# Interface mutations in an antibody Fv against a bacterial monooxygenase

The target is a bacterial monooxygenase. Its site comprises two helical stretches and nearby loop and strand residues. All structures and changes in binding described here come from computation, and none has been measured.

Target sequence: MTEGPTLLIFDFPARPPGGPEQVAALRALAKDIAAEPGLLWKIWTESAEEKRAGGVYLFRSRAAAEAYHARHAARLAKAGITEIEATYRDVNETLSRVTRAPLG

Starting Fv: VH: QVQLVQSGAEVKKPGASVKVSCKAFGYTFTDYFIHWVRQAPGQGLEWVGWIRPENGETRYAQKFQGRVTMTRDTSISTAYMELSRLRSDDTAVYYCARGPLYIQLFAFDYWGQGTMVTVSS VL: DIQMTQSPSSVSASVGDRVTIACQASQSIENYLNWYQQRPGKAPQLLIYKASNLQSGVPSRFSGSGSGTDFTLTINSLQPEDFATYYCQQDYDLPFTFGGGTKLEIK

Structure prediction before any mutation:
């Protein structure tokens, strides 16, 4: 397959952070994710009602998204979180640019 | 203010069990892991395991597997560690410590005062 | 298990000195390394997490660096309250493990 921009949608059971200390810890994680190879951007997603957390990620390539997915899933497993929903989508670049998607 | 308050010192004979408590104050108990870490006199720190208070799930270091049980009572925001078949080399200060529940950080930001457990014949 | 080796095991220094403490992992732990300070008779306190992030309330004279297997805690302009034992800890893989400690003593 050609290496094109890949959207990764990641969703798992977790409470969103509830206070300044949890947000500060997540800021350190956000810095690491911002330095992730091949990542263009991440939108952090959460649902307090459904008790879910996750993100929508745009990667330069499928390979970069897969490498991140494996590392992140391994860390979640150390916390006992094994029910992770991950969805990969190719990006329709032409149509997405018409609607001003930030593809880089 | 976040605080972890532990039960008092214990003296035990070899072969006995000990149960140490750790009561949490100043935060939502179910939002963080509770880790247990021990320190033998004059020695370094050794991770024993964690408990996830929301659901009671645990992970133990393999060297304690079969001898340690971690539990909690969320109604009183209290975690427990029970260590059985005690040996003299289990003599240590046992700390509880809070860690973030989100999976990318297992740093221990608040610690209990420690509970000395002495195992002697 | 991932073994963490600290050096030196002790160091003597004066107030105002710059001190560097090293921590080496037996395999790559990326940046999953934390530093703690333990004063005599007290519980450890978190100083630095994920190699270089300063915990809230920790003075800026503390800094951490490194990745992979080699990590450094640096204390600029030592203060009297900094004389303590320092531990590194990896949180890369279970079981989480600590270094043997570095005791910082007043000269």
């Amino acid at each position: 397959m050609t290496e094109g921009p890949t959207l990764l949608i990641f969703d798992f059971p977790a409470r969103p952070p509830g206070g300044p200390e949890q947000v500060a810890a997540l800021r350190a994680l956000a810095k690491d994710i911002a330095a992730e190879p091949g990542l263009l951007w991440k939108i952090w997603t959460e649902s307090a009602e459904e008790k879910r957390a996750g993100g929508v990620y745009l990667f330069r390539s499928r390979a970069a998204a897969e490498a991140y997915h494996a590392r992140h899933a391994a860390r979640l497993a150390k916390a006992g979180i094994t029910e992770i929903e991950a969805t990969y989508r190719d990006v329709n670049e032409t149509l997405s640019r018409v609607t001003r998607a930030p593809l880089g | 203010q976040v605080q972890l308050v532990q039960s008092g010192a214990e003296v035990k004979k070899p072969g006995a069990s000990v149960k140490v408590s750790c009561k949490a104050f100043g935060y939502t108990f179910t939002d963080y892991f509770i880790h247990w870490v021990r320190q033998a006199p004059g020695q370094g720190l050794e991770w024993v395991g964690w408990i996830r208070p929301e659901n009671g799930e645990t992970r133990y270091a393999q060297k304690f597997q079969g001898r340690v049980t971690m539990t909690r009572d969320t109604s009183i925001s209290t975690a427990y560690m029970e260590l059985s078949r005690l040996r003299s080399d289990d003599t240590a200060v046992y700390y509880c410590a809070r860690g973030p529940l989100y999976i990318q950080l297992f740093a221990f930001d608040y610690w209990g005062q420690g509970t000395m457990v002495t195992v002697s014949s | 298990d991932i073994q963490m080796t600290q050096s030196p095991s002790s160091v003597s220094a004066s107030v105002g000195d710059r001190v560097t403490i090293a921590c080496q992992a037996s395999q790559s732990i990326e940046n999953y390394l934390n530093w703690y300070q333990q004063r005599p008779g007290k519980a450890p306190q978190l100083l630095i997490y994920k190699a270089s992030n300063l915990q809230s309330g920790v003075p800026s004279r503390f800094s951490g660096s490194g990745s992979g297997t080699d990590f450094t805690l640096t204390i600029n302009s030592l203060q009297p309250e900094d004389f303590a034992t320092y531990y590194c800890q990896q949180d890369y893989d279970l079981p989480f493990t600590f270094g043997g400690g570095t005791k910082l003593e007043i000269k």

Numbering is sequential along each chain, and antibody residues are labelled VH or VL. Initially, VH Tyr32 and VH Tyr102 rest against target Gln22 and Leu26 in the first helix, while VL Lys50 pairs with target Asp32. In the second, VH Phe33, VH Trp50 and VH Phe106 gather around target Ala79, and VL Asp91 pairs with target Arg75. Each variant is built on, and compared with, the best design so far, called the template.

## Variant 1: VH p.Gln104Tyr

VH p.Gln104Tyr is predicted to bind worse. In the template, this CDR-H3 glutamine hydrogen-bonds through its backbone to target Arg75. The variant cannot be placed reliably on the target, possibly because a rigid aromatic ring is too bulky here.

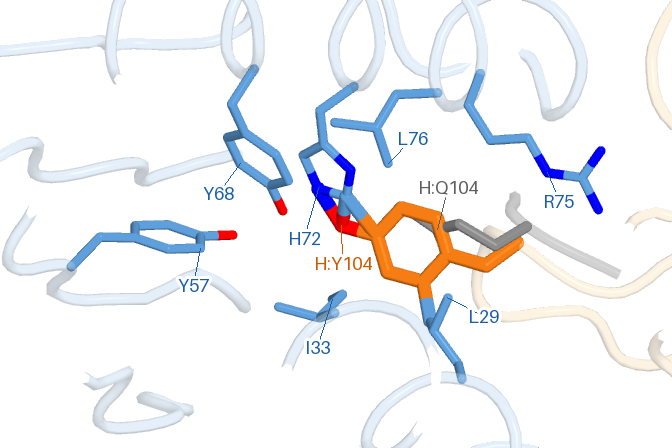
VH p.Gln104Tyr is shown with target Leu29, His72, Arg75 and Leu76, with the old side chain gray, the new one orange and target residues blue. Throughout, dashed lines are the polar contacts of just the one model drawn; some don't hold up in repeat predictions, and the text doesn't count them.

## Variant 2: VH p.Arg52Thr

Predicted affinity falls with VH p.Arg52Thr. The CDR-H2 arginine donates a hydrogen bond to the backbone of target Ala79, at the end of a helix. Threonine is probably too short to reach it, although the variant's structure is uncertain.

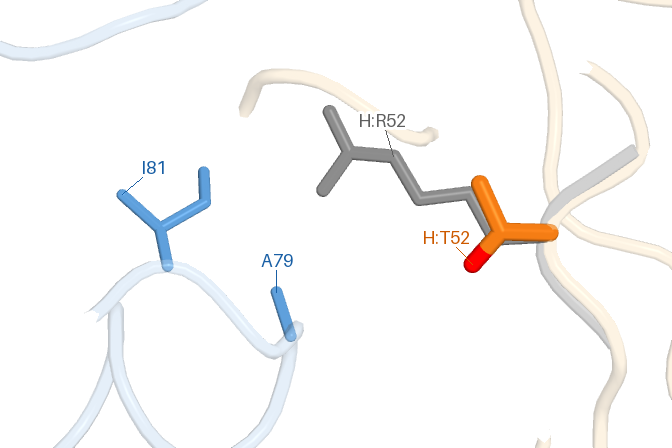
VH p.Arg52Thr is overlaid on the template pose beside target Ala79 and Ile81.

## Variant 3: VH p.Thr28Asn + VL p.Asn31His

VH p.Thr28Asn + VL p.Asn31His leaves predicted affinity about the same, and neither mutation is kept. In CDR-H1, VH Asn28 grazes target Arg15, where threonine has no stable contact. In CDR-L1, histidine loses the asparagine's hydrogen bond to target Asp32. Elsewhere, VH Glu54 comes against target Arg15. These changes may offset one another, or each may matter little.

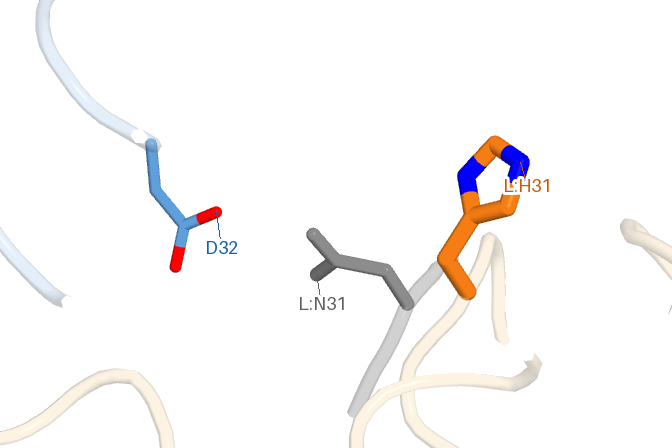
VL p.Asn31His is shown with target Asp32.

## Variant 4: VH p.Glu57Ser

The modelled interaction gets weaker with VH p.Glu57Ser. The CDR-H2 glutamate only brushes target Gly80, and the variant yields no dependable structure. So faint a contact does not readily explain the loss, though side-chain reach may matter.

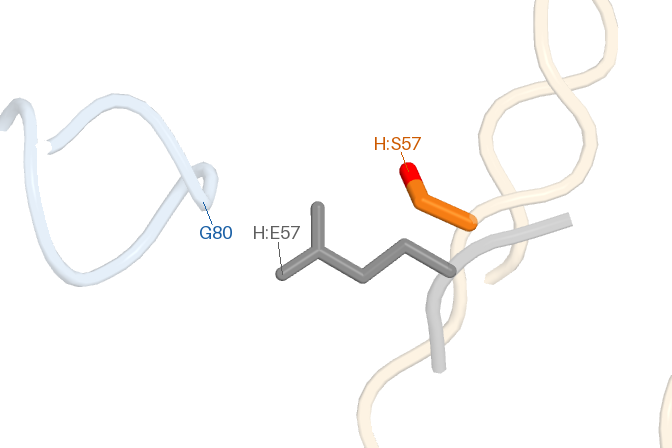
VH p.Glu57Ser is shown with target Gly80.

## Variant 5: VH p.Tyr102Leu

With VH p.Tyr102Leu, the modelled interface deteriorates. The CDR-H3 tyrosine lies against target Leu26, whereas the leucine's contacts cannot be assigned. Leucine is also hydrophobic, which suggests that the ring's shape or its hydroxyl contributes.

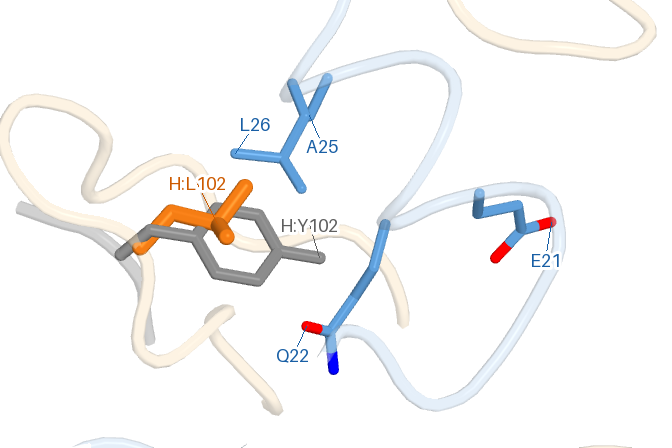
VH p.Tyr102Leu appears with target Glu21, Gln22, Ala25 and Leu26.

## Variant 6: VH p.Ile103Gly

VH p.Ile103Gly is predicted to bind far better and becomes the template. Isoleucine at this CDR-H3 position makes no persistent contact, while glycine lightly touches target Ala25, Leu26 and Leu29. Contacts also appear elsewhere: VH Tyr32 hydrogen-bonds to target Glu21, VH Asp31 meets target Gly18, and VH Glu54 meets target Arg15. Glycine lacks a side chain and permits unusual backbone angles, so it plausibly lets the loop settle against the first helix.

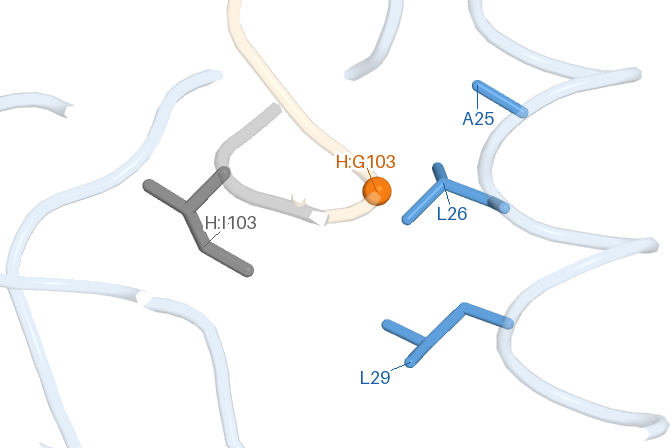
VH p.Ile103Gly is shown with target Ala25, Leu26 and Leu29, with the previous binder overlaid on the new pose.

## Variant 7: VH p.Phe106Trp

Predicted affinity falls sharply with VH p.Phe106Trp. The CDR-H3 phenylalanine nestles against target Arg75, Lys78 and Ala79 on the second helix. No trustworthy arrangement emerges for tryptophan, whose larger ring may overfill this space.

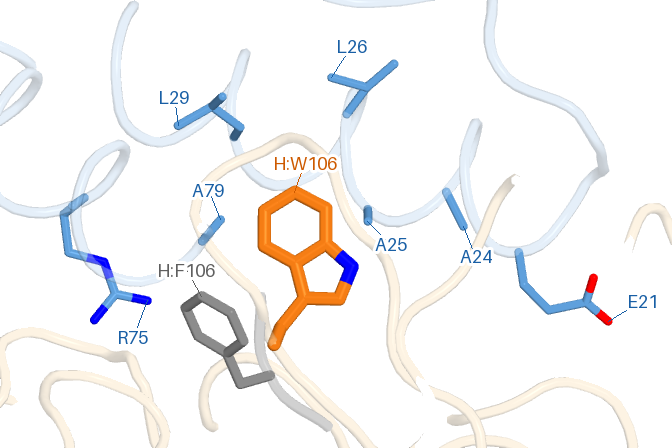
VH p.Phe106Trp is overlaid on the template pose with target Ala25, Leu29, Arg75 and Ala79.

## Variant 8: VH p.Arg52Trp

The modelled interaction gets much weaker with VH p.Arg52Trp. The template's arginine still bonds to the backbone of target Ala79, and the variant's placement is unresolved. Since both threonine and tryptophan fare worse, the position seems to call for a flexible, positively charged donor.

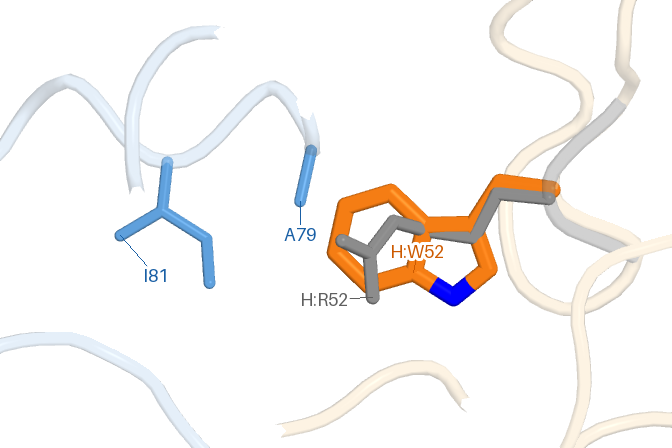
VH p.Arg52Trp is superposed on the template pose near target Ala79 and Ile81.

## Variant 9: VH p.Glu57Leu

The modelled interface improves with VH p.Glu57Leu, which is carried forward. Leucine turns the glutamate's marginal contact with target Gly80 into packing. Glycine leaves its backbone exposed, and a sizeable nonpolar side chain may cover it better than charged glutamate or small serine. Elsewhere, target Arg15 gains a hydrogen bond with VH Thr30 but loses a salt bridge with VH Glu54. VH Tyr32 now rests on target Gly18 and bonds to its backbone.

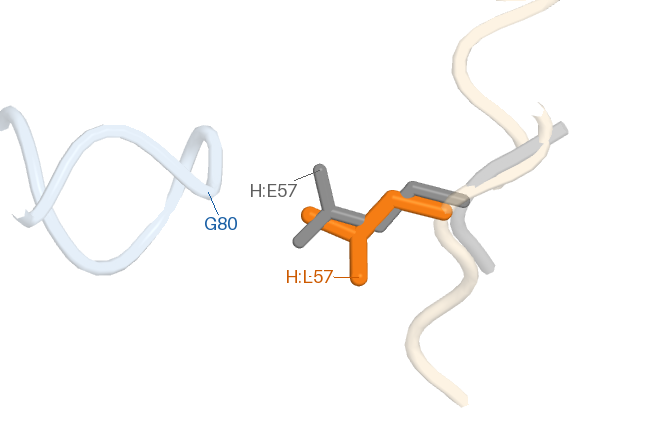
VH p.Glu57Leu is shown with target Gly80.

## Variant 10: VL p.Gln55Tyr

VL p.Gln55Tyr is predicted to bind about as well as the template and is not retained. The CDR-L2 glutamine scarcely reaches target Glu21, whereas tyrosine lies against it. Covering a charged side chain with a ring apparently offers little net benefit here.

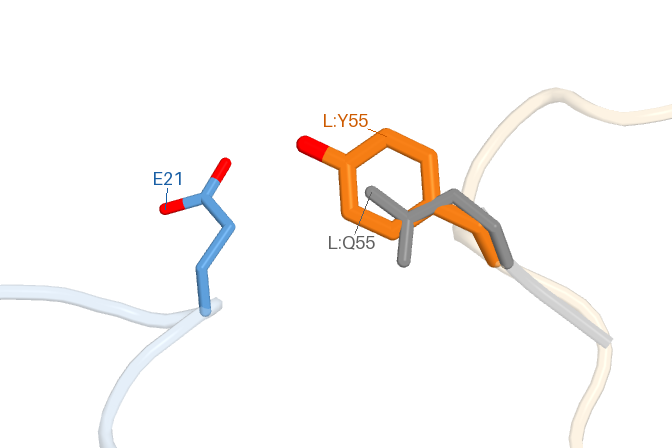
VL p.Gln55Tyr appears with target Glu21.

## Variant 11: VH p.Gly103Ile

The reversion VH p.Gly103Ile is predicted to bind far worse. Isoleucine presses on target Ala25 and Leu26, which glycine only skims. VH Tyr102 gains contact with target Pro17, and VH Gln104 with target Leu76. However, VH Tyr32 exchanges its packing and hydrogen bond at target Gly18 for a bond to target Gln22, and VH Pro100 loses its contact with that glutamine. The branched side chain seems to shift neighbouring residues at a cost that the new packing does not repay.

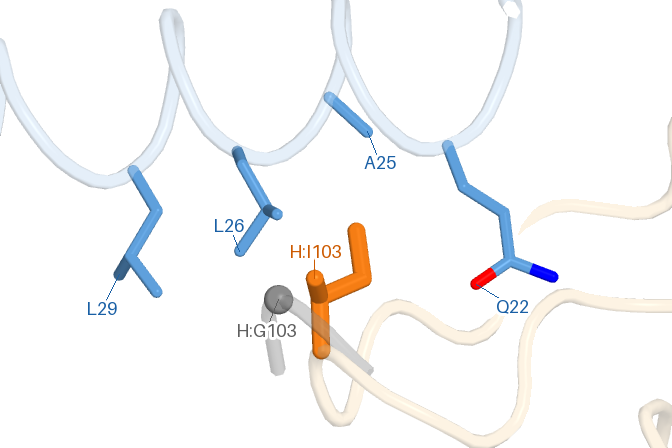
VH p.Gly103Ile is shown with target Gln22, Ala25, Leu26 and Leu29.

## Variant 12: VH p.Pro100Ile + VL p.Tyr32Trp

Predicted affinity rises with VH p.Pro100Ile + VL p.Tyr32Trp, and both mutations enter the template. In CDR-H3, proline contacts target Gln22 and Ala25. Isoleucine keeps the alanine contact and hydrogen-bonds to the glutamine through its own backbone, perhaps using the amide hydrogen that proline lacks. In CDR-L1, tryptophan preserves the tyrosine's packing against target Arg75 and also reaches target Leu29, spanning both helices.

Nearby, VH Arg52 moves its hydrogen bond from the backbone of target Ala79 to that of Gly80. Target Arg15 gains packing with VH Asp31 and a salt bridge with VH Glu54 but loses a hydrogen bond with VH Thr30, and VH Tyr32 no longer rests on target Gly18. Neither mutation is tested alone, so the gain belongs to the pair.

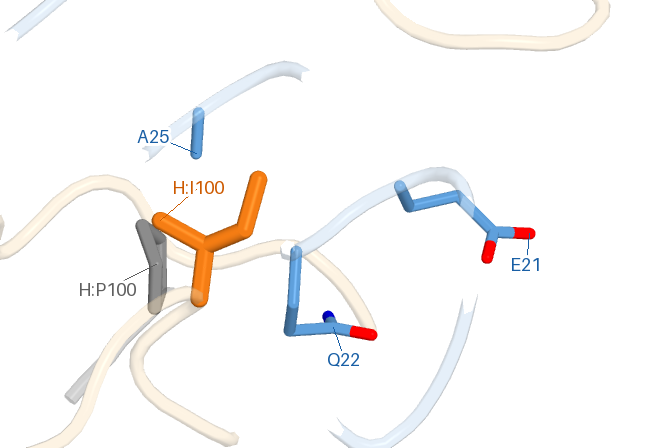
VH p.Pro100Ile is shown with target Glu21, Gln22 and Ala25.

## Variant 13: VH p.Gln104Lys

The modelled interface deteriorates severely with VH p.Gln104Lys. In the current template, glutamine lies against target Phe12 and Leu29 while its backbone bonds to target Arg75. The variant has no reliable structure, but a positive charge is probably unwelcome among these nonpolar residues and beside an arginine.

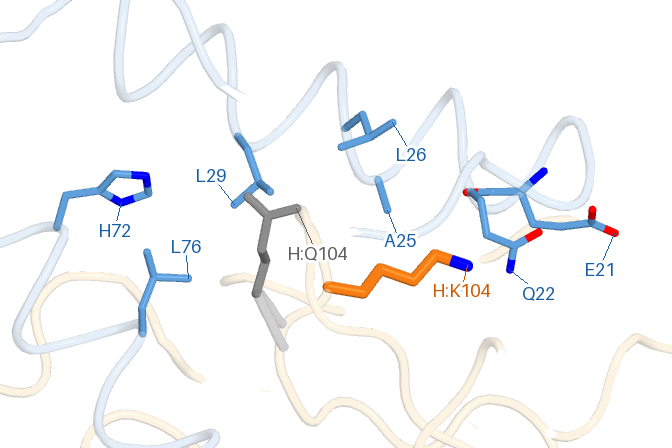
VH p.Gln104Lys is overlaid on the template pose with target Leu26, Leu29, His72 and Leu76.

## Variant 14: VH p.Gln104Val

Predicted affinity is essentially unchanged by VH p.Gln104Val, so the template keeps glutamine. Valine gives up the contact with target Phe12 but retains the packing against target Leu29 and the main-chain bond to target Arg75. The glutamine's side-chain amide therefore appears dispensable, provided the replacement is uncharged and modest in size.

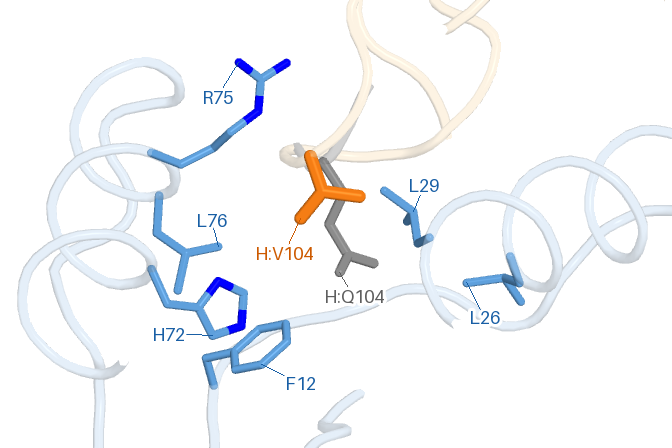
VH p.Gln104Val appears with target Phe12, Leu29, Arg75 and Leu76.

## Variant 15: VH p.Arg52Tyr + VL p.Lys50Asn

With VH p.Arg52Tyr + VL p.Lys50Asn, the modelled interaction gets far weaker. In the template, VH Arg52 bonds to the backbone of target Gly80 and forms a salt bridge with target Glu83. VL Lys50, in CDR-L2, runs along target Ala28 and Leu29 and pairs with target Asp32. The variant cannot be positioned with confidence. Removing the positive partners of these acidic residues is a likely cause, though the two effects cannot be separated.

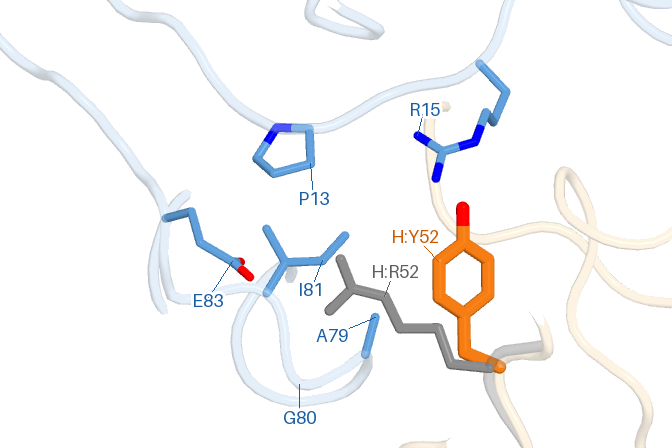
VH p.Arg52Tyr is superposed on the template pose with target Ala79, Gly80, Ile81 and Glu83.

## Final design: VH p.Glu57Leu + VH p.Pro100Ile + VH p.Ile103Gly + VL p.Tyr32Trp

Variant 12 is the best design overall. Its interface is modelled with confidence, and it is predicted to bind far better than the starting Fv.

Final Fv: VH: QVQLVQSGAEVKKPGASVKVSCKAFGYTFTDYFIHWVRQAPGQGLEWVGWIRPENGLTRYAQKFQGRVTMTRDTSISTAYMELSRLRSDDTAVYYCARGILYGQLFAFDYWGQGTMVTVSS VL: DIQMTQSPSSVSASVGDRVTIACQASQSIENWLNWYQQRPGKAPQLLIYKASNLQSGVPSRFSGSGSGTDFTLTINSLQPEDFATYYCQQDYDLPFTFGGGTKLEIK

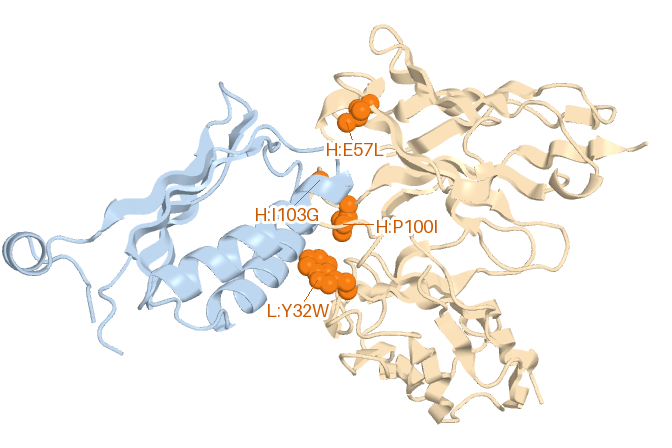
The final complex is shown with the target pale blue, the binder pale orange and side chains that differ from the start as orange spheres.

## What this target wants from a binder

The predictions favor a CDR-H3 that fits closely against the two helices. The clearest preference is for glycine at VH 103, facing target Ala25, Leu26 and Leu29. Around it, they favor tyrosine at VH 102, a moderate, uncharged residue such as glutamine or valine at VH 104, and phenylalanine at VH 106. VH Ile100 and VL Trp32 are favored as a pair, and leucine at VH 57 suits target Gly80.

Complementary charges surround this core in the model. Arginine at VH 52, facing target Gly80 and Glu83, is preferred over every replacement tried. VL Lys50 meets target Asp32, and acidic residues at VH 31, VH 54, VL 91 and VL 93 meet target Arg15, Arg75 and Lys78, although their individual contributions are untested.

The predictions argue against isoleucine at VH 103, aromatic bulk or positive charge at VH 104, a larger ring at VH 106, leucine at VH 102 and serine at VH 57. Added packing does not by itself raise predicted affinity, and it appears to help only when the surrounding loops still fit.